# Substitutions in a minibinder against a Meloidogyne carboxylesterase type B domain-containing protein

The target is a carboxylesterase type B domain-containing protein from Meloidogyne.

Target sequence: MLLGFNSEEYGSSPTKKVSLLNFKQDAVSQYGSLANDYLQLYPAYDDSSATSQANNAPREYFMISQNMWGQLWIKGCSKRLYQYLYDHAPPGTEKTTGCDHGSELPYFLNTISKNASPSERALADKMSNYIVNFIRKYDPNGDNLEKWSSQSVGSKTVMGLGNKFGDKSIASGQTDKKIEFVKRFMSSRGVL

Starting binder: MLSEKQKKEIEETERIYEIIKDLLMLQLGKENFEEAMEIMKNKEKVKKLFPKYVKNAKKLLKR

Modelled complex:
Amino acid sequence: MLLGFNSEEYGSSPTKKVSLLNFKQDAVSQYGSLANDYLQLYPAYDDSSATSQANNAPREYFMISQNMWGQLWIKGCSKRLYQYLYDHAPPGTEKTTGCDHGSELPYFLNTISKNASPSERALADKMSNYIVNFIRKYDPNGDNLEKWSSQSVGSKTVMGLGNKFGDKSIASGQTDKKIEFVKRFMSSRGVL
Amino acid sequence: MLSEKQKKEIEETERIYEIIKDLLMLQLGKENFEEAMEIMKNKEKVKKLFPKYVKNAKKLLKR
Repeated sequence: MLLGFNSEEYGSSPTKKVSLLNFKQDAVSQYGSLANDYLQLYPAYDDSSATSQANNAPREYFMISQNMWGQLWIKGCSKRLYQYLYDHAPPGTEKTTGCDHGSELPYFLNTISKNASPSERALADKMSNYIVNFIRKYDPNGDNLEKWSSQSVGSKTVMGLGNKFGDKSIASGQTDKKIEFVKRFMSSRGVL
Repeated sequence: MLSEKQKKEIEETERIYEIIKDLLMLQLGKENFEEAMEIMKNKEKVKKLFPKYVKNAKKLLKR
């Protein structure tokens, strides 16, 4: 099975700007009694760092959530799971839509513009080769491709695809504490 | 009676359908969020796009 997320999908975007004050107010509104724990995991001290964390936090929340579901999947199923984080914004979208939902599909299916640059063509060729391999042999790996390992029990990395290929951590530090925070928040909402 | 080539083509078509479904419909963690309702609202949009993406995936195998 393939399972992935785009870096600027569902709560993160190139146009998202947040003041330090609003970042802290939003933490209290969203997390209630967990707000202080959240702010320790996503520290901000000015508007710039607040904007960065306001974009990092939702991406990491979804990556952690997907990783948790992936762990249940591999325990309950003998089929392999291949997870990814896709991070390439199509040219001209870097300050608008960015790497949003569906932006990966023209690269995976090799349907980008014929006028695409050599670097864009190379990306689409590599992305689509992973898909061809998966269709033919249920394994994305092949010659001249960075290794994409299937998920194992306890995995906290996924395949980075797009601007840089290779293993990517589901969070940019304090991963175990962030996983525990997500579990506590999901439990407090009756989701777990 | 199906040939080995026909059996392979059926298997690859089934995998294409699974992969396109994975890319469009399955997002881990959405079942745990209020956003599950947004995914359900978008099902009709995905049904319209699914045949196009399956065709594009089949075209990859002909290169």

Nothing here is measured in a laboratory: structures and outcomes alike are computed predictions.

## Asp22Glu + Glu31Phe

The binder mutant Asp22Glu + Glu31Phe is predicted to be deleterious. Asp22, in helix 1, originally rests against target Leu2 and hydrogen-bonds to its backbone, while loop residue Glu31 has no consistent partner. A longer acid might spoil that fit, but the mutant cannot be placed reliably, and neither substitution is isolated. The starting binder remains the baseline, the best design so far.

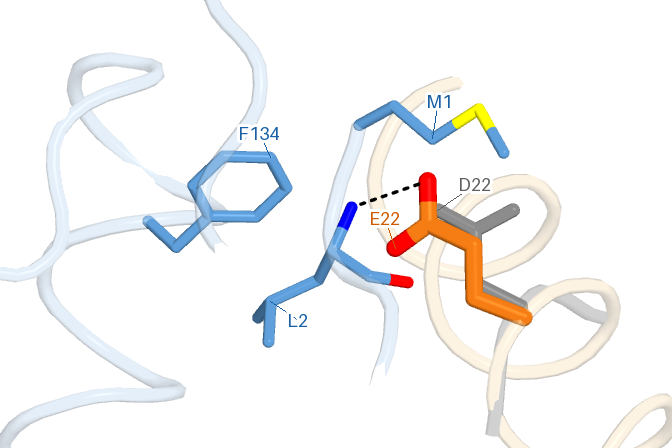
Asp22Glu near target Met1, Leu2 and Phe134, with the old side chain gray, the new one orange and target residues blue. Only one of the repeated predictions is pictured each time, with dashes for its possible hydrogen bonds; a bond that most other predictions lack is treated as absent in the text.

## Leu26Trp + Lys30Ile

Leu26Trp + Lys30Ile scores about level with the baseline and is not kept. In helix 1, Trp26 reaches target Leu3, whereas leucine has no stable contact. In the loop, Ile30 gives up lysine's hydrogen bond and packing with target Tyr10 and only grazes Phe62. The gain and loss may cancel.

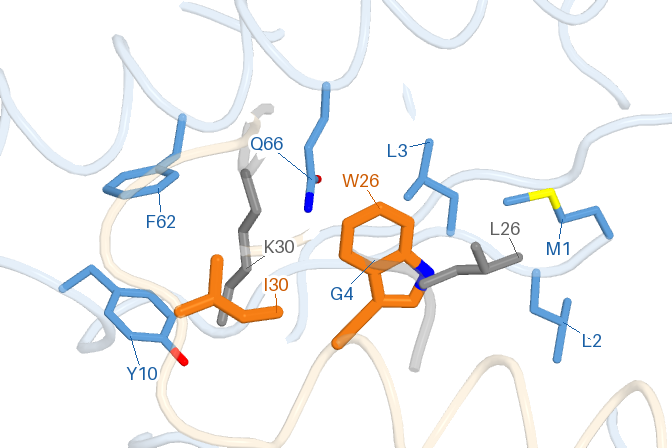
Leu26Trp + Lys30Ile near target Leu3, Tyr10 and Phe62, with the old binder superimposed on the new pose.

## Leu28Phe

Leu28Phe is predicted to be beneficial and becomes the baseline. The loop leucine has no regular partner, but phenylalanine lies against target Phe62, suggesting a useful pairing of aromatic rings. Binder Gln27 and Glu38 also gain packing against target Leu3 and Tyr10, respectively, which may contribute.

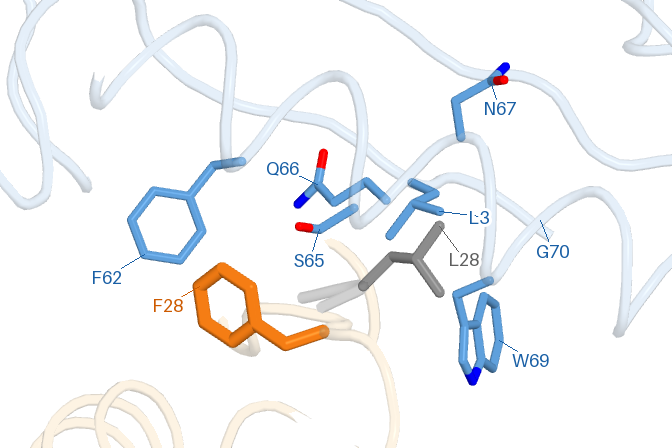
Leu28Phe with target residues including Leu3, Phe62, Gln66 and Trp69.

## Arg15His

Arg15His, in helix 1, is predicted to be neutral, so the baseline keeps arginine. Histidine preserves the packing against target Ile135 and Tyr138 and the hydrogen bond to the Ile135 backbone, but not the bond to the Arg136 backbone. Binder Leu23 and Phe28 also lose contact with target Tyr84 and Phe62, respectively, at no evident cost.

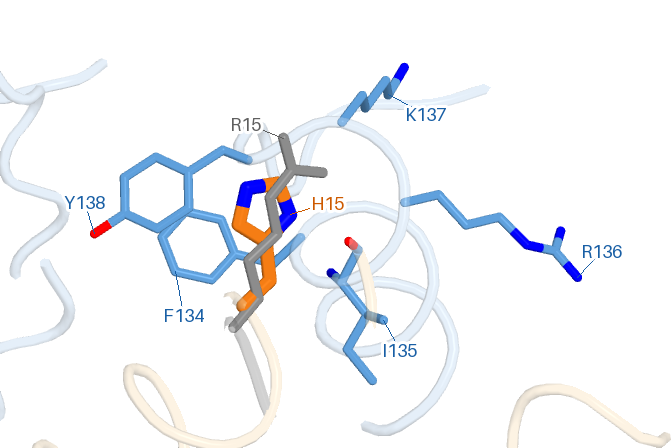
Arg15His beside the target segment from Phe134 to Tyr138.

## Ile19Trp + Ile20Trp

Predicted binding is far weaker for Ile19Trp + Ile20Trp, which is discarded. In the baseline, these helix 1 residues meet hydrophobic target side chains: Ile19 touches Phe134 and Ile135, and Ile20 touches Leu109. The tryptophans may be too bulky together, although the mutant yields no trustworthy arrangement in which to check this.

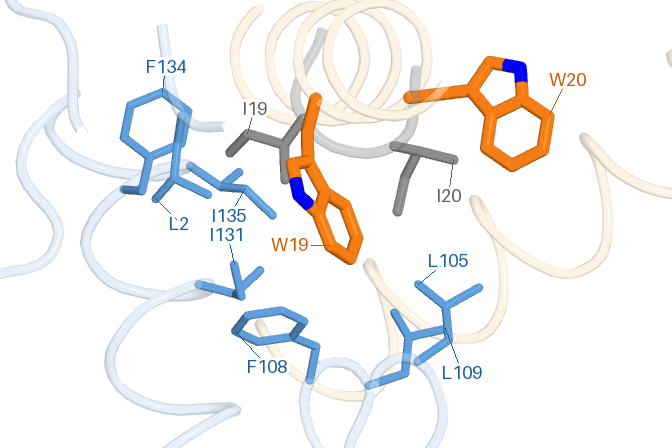
Ile19Trp + Ile20Trp among target residues including Leu109, Phe134 and Ile135.

## Asp22Gly + Glu38Gln

With Asp22Gly + Glu38Gln, predicted binding is essentially unchanged, and the baseline stands. Gly22 loses aspartate's contacts with target Leu2 and merely brushes Leu3, while Gln38, in helix 2, no longer meets target Tyr10. Compensation may come from binder Glu18, which gains packing and a hydrogen bond with target Met1, and from binder Ile19, which reaches target Ile131.

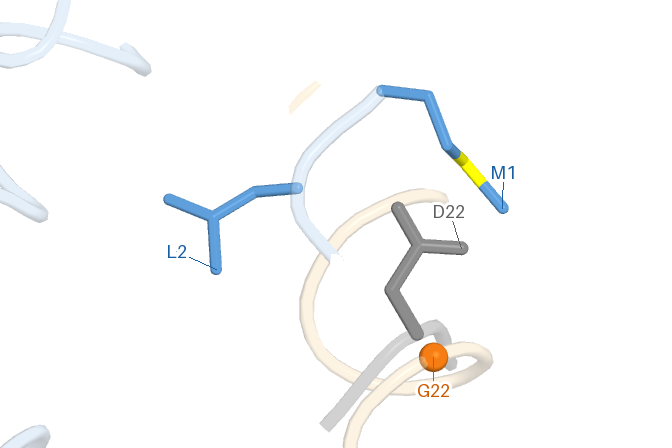
Asp22Gly beside target Met1 and Leu2.

## Asp22Phe + Glu38Ile

Asp22Phe + Glu38Ile scores far below the baseline and is dropped. Hydrophobic residues replace the acids that contact target Leu2 and Tyr10, and the binder's placement becomes uncertain. Since glycine and glutamine are tolerated at these positions, added bulk or hydrophobicity is a likelier cause than lost charge.

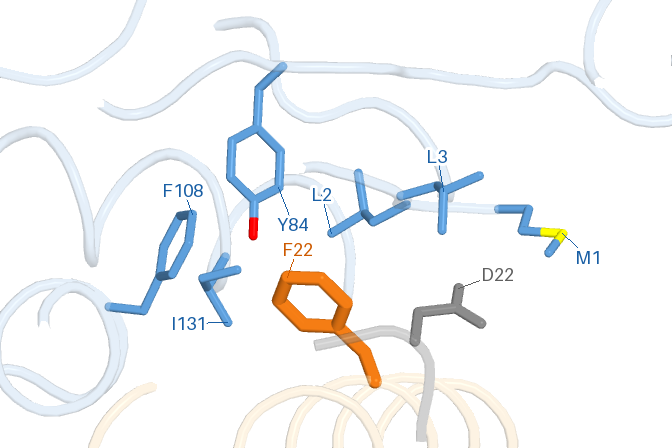
Asp22Phe with target residues including Leu2, Tyr84 and Phe108.

## Ile19Val

Ile19Val is predicted to be neutral and is not carried forward. Valine, also branched and hydrophobic, retains the packing against target Phe134 and Ile135 and adds Ile131. Elsewhere, binder Glu12 loses contact with target Ile135, as does binder Leu60 with target Ile131. This patch appears to accept a slightly smaller aliphatic residue.

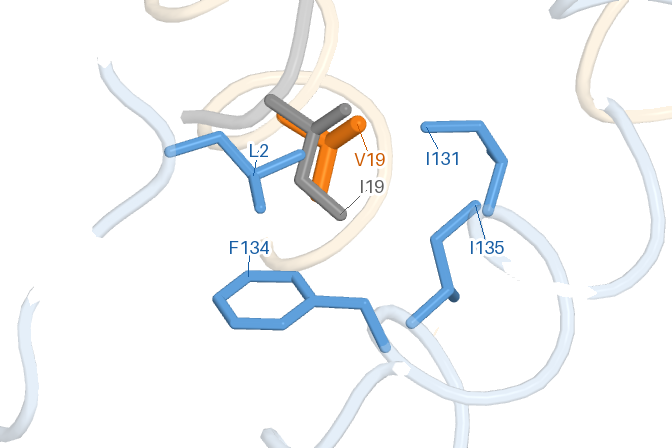
Ile19Val among target Leu2, Ile131, Phe134 and Ile135.

## Leu26Asn + Lys30Phe

Predicted binding is far stronger for Leu26Asn + Lys30Phe, which becomes the baseline. Beforehand, Leu26 touches target His101 and Lys30 has no persistent contact. Asn26 now hydrogen-bonds to target Tyr84 and the backbone of Leu2 and Gly4, and rests against Leu3 and Gly4. Its small amide, both donor and acceptor, seems well suited to these strand residues. Phe30 lies against Gln66 and Trp69 in a target helix, while its backbone bonds to Ser65.

The binder also shifts. Its Gln27 gains hydrogen bonds with target Tyr10 and Gly102, and its Asp22 reaches target Met1, although binder Ile20, Leu23 and Gln27 each give up some packing. Neither substitution can take sole credit.

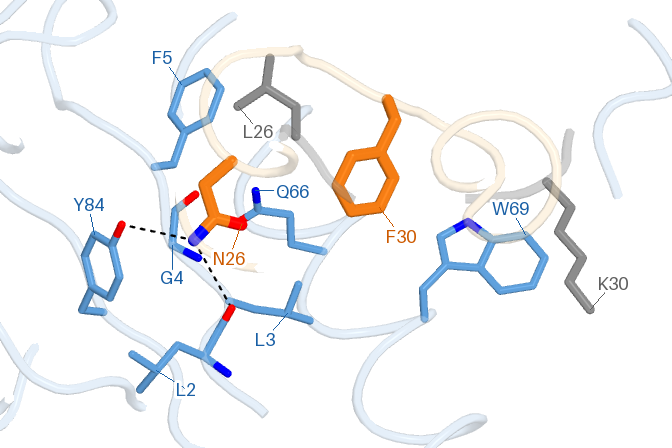
Leu26Asn + Lys30Phe with target residues including Leu2, Gly4, Gln66, Trp69 and Tyr84.

## Met25Phe

Met25Phe, in helix 1, scores below the baseline, so methionine stays. Methionine only skims target Met1 and Leu3, and phenylalanine skims Met1 alone, while binder Glu31 gains contact with target Val191. These small differences do not explain the decline.

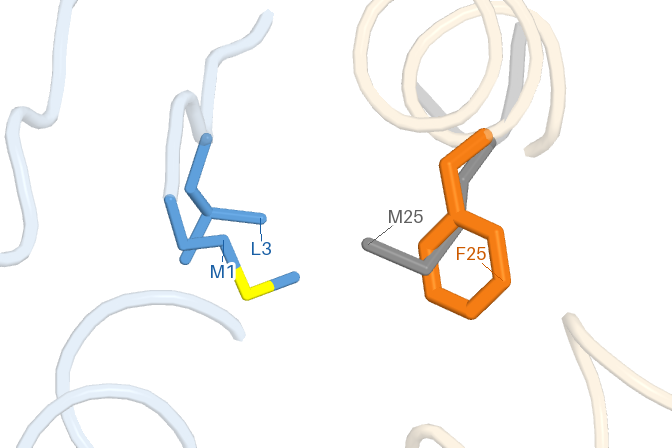
Met25Phe near target Met1 and Leu3.

## Glu12Tyr

Glu12Tyr leaves predicted binding about the same and is not adopted. At this helix 1 position, tyrosine keeps the contact with target Ile135 and adds Arg136. However, binder Arg15 loses its packing against target Lys137, and binder Glu18 its salt bridge to target Lys79, perhaps offsetting the gain.

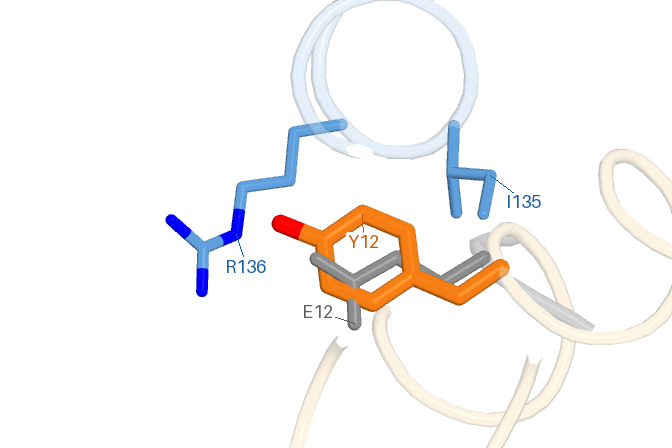
Glu12Tyr beside target Ile135 and Arg136.

## Met37Phe

Met37Phe is predicted to be neutral, leaving the baseline as it is. Neither side chain engages the target consistently, so this helix 2 position probably lies outside the interface.

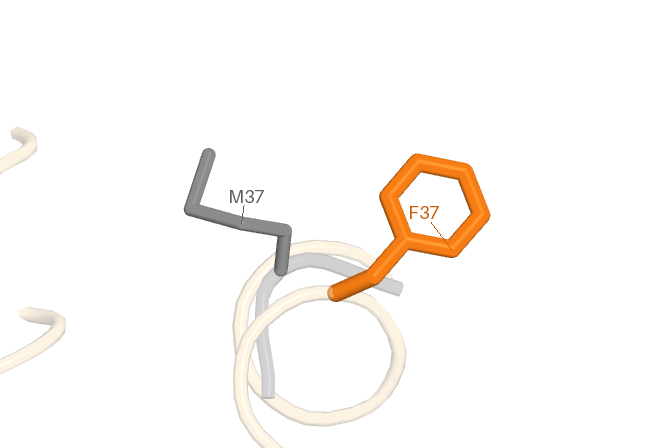
Met37Phe, with no target residue near enough to be drawn.

## Gln27Glu + Gly29Met

Gln27Glu + Gly29Met is predicted to be strongly deleterious and is rejected. Gln27, at the end of helix 1, hydrogen-bonds to target Glu104 and leans on Leu105. Glu27 keeps the bonds to target Tyr10 and Gly102 but puts a negative charge beside Glu104. In the loop, Met29 forms a backbone hydrogen bond to target Tyr10, which glycine hardly touches.

Binder Phe30 and Glu31 also lose contact with target Gln66 and Tyr61, respectively, although new packing appears elsewhere. Replacing a hydrogen bond with charge repulsion is a plausible cause, but the loss of glycine's flexibility could matter too.

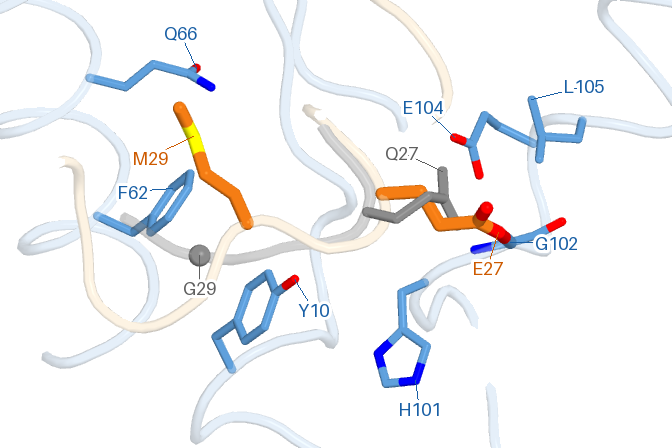
Gln27Glu + Gly29Met with target residues including Tyr10, Gly102 and Glu104.

## Glu31Phe

Glu31Phe alone weakens predicted binding, and glutamate is retained. In this baseline, Glu31 forms a salt bridge with target Arg189, hydrogen-bonds to Tyr61 and, through its backbone, Trp69, and lies against Tyr61 and Met186. Phenylalanine instead settles against target Met1, Leu3 and Trp69. Its nonpolar contacts apparently cannot replace the polar network.

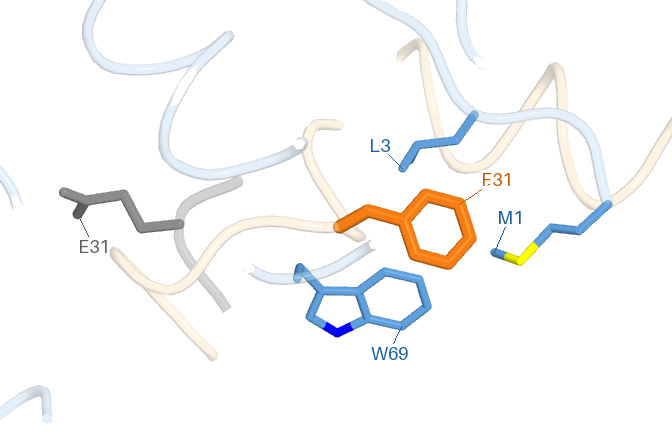
Glu31Phe near target Met1, Leu3 and Trp69, with the old binder superimposed on the new pose.

## Arg15His + Phe33Met

Arg15His + Phe33Met scores above the baseline and replaces it. His15 keeps arginine's contacts with target Ile135, loses the bond to the Arg136 backbone, and touches Tyr138 instead of Lys137. In helix 2, Met33 retains the contact with target Trp69 but not Met1. Binder Phe30 also parts from target Gln66.

The contacts offer no clear reason for the gain. The neutral result for Arg15His alone points toward the flexible methionine, but it comes from a baseline with a different pose, so the credit remains uncertain.

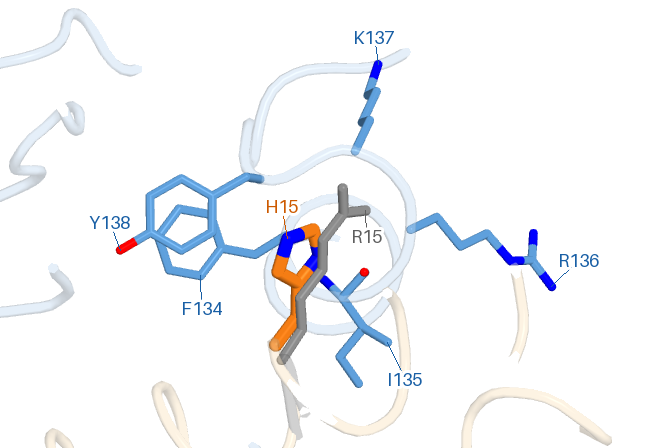
Arg15His with target Phe134, Ile135, Arg136, Lys137 and Tyr138.

## Glu18Gln + Glu31Met

Predicted binding is weaker for Glu18Gln + Glu31Met, which is set aside. In helix 1, Gln18 merely rests against target Tyr138, whereas glutamate hydrogen-bonds to it and pairs with Lys79. Met31 moves to target Tyr10 and Phe62, abandoning glutamate's partners, including Tyr61 and Arg189. The lost salt bridges probably matter, though their effects cannot be separated.

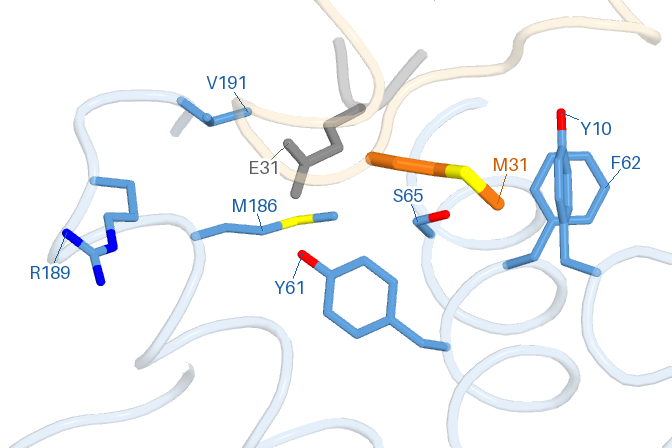
Glu31Met with target residues including Tyr10, Tyr61, Phe62 and Arg189.

## Asp22Val + Arg63Ala

Asp22Val + Arg63Ala is predicted to be deleterious and is not kept. Val22 touches target Met1 and Leu3 but cannot reproduce aspartate's hydrogen bond to the Leu2 backbone, and binder Asn26 loses its own bond there. At the binder's C-terminus, Ala63 loses arginine's hydrogen bond to target Asn129 and its packing against Val132. Given the earlier tolerance of Gly22, the cost may lie in valine's branched shape or in the missing arginine.

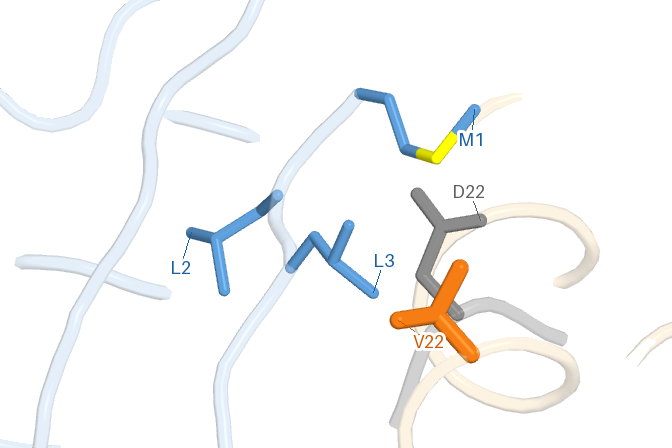
Asp22Val beside target Met1, Leu2 and Leu3.

## What the predictions favor

The best design carries Arg15His + Leu26Asn + Leu28Phe + Lys30Phe + Phe33Met. It scores far above the starting binder, and its interface is predicted with confidence.

Final binder: MLSEKQKKEIEETEHIYEIIKDLLMNQFGFENMEEAMEIMKNKEKVKKLFPKYVKNAKKLLKR

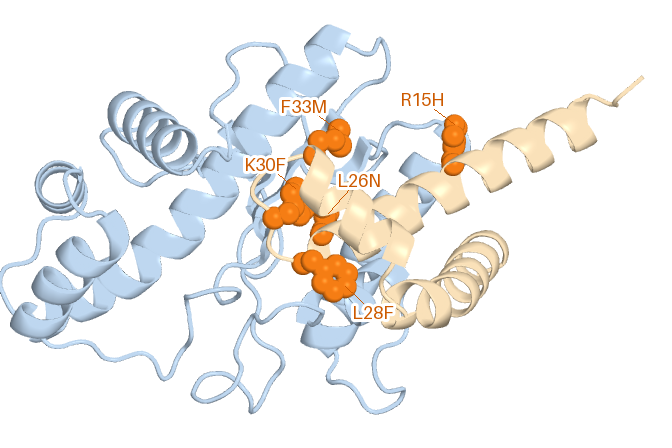
The final complex, with the target pale blue, the binder pale orange and side chains that differ from the start as orange spheres.

The predictions favor a hydrophobic face in which binder Ile16, Ile19, Leu23, Tyr53, Leu60 and Leu61 cover the target helices bearing Leu105, Leu109 and Ile135. Position 19 accepts isoleucine or valine, and nearby position 15 accepts arginine or histidine. Nonpolar Phe30 and Met33 meet target Trp69, though each arrives with another substitution. Phe28 helps when introduced but has no consistent contact in the final complex.

They also favor matched polar groups on the binder: a small amide at position 26 for the target's Leu2 backbone and Tyr84, an uncharged amide at 27 beside target Glu104, and acids at 18 and 31 facing target Lys79 and Arg189. Of these, only Glu31 is supported by an isolated substitution. Binder Asp22 and Arg63 supply further hydrogen bonds that may be worth keeping.

The predictions disfavor phenylalanine at binder position 25 and hydrophobic replacements for Glu31. On the less direct evidence of paired substitutions, they also argue against tryptophans at 19 and 20, residues larger than aspartate at 22, and a negative charge at 27.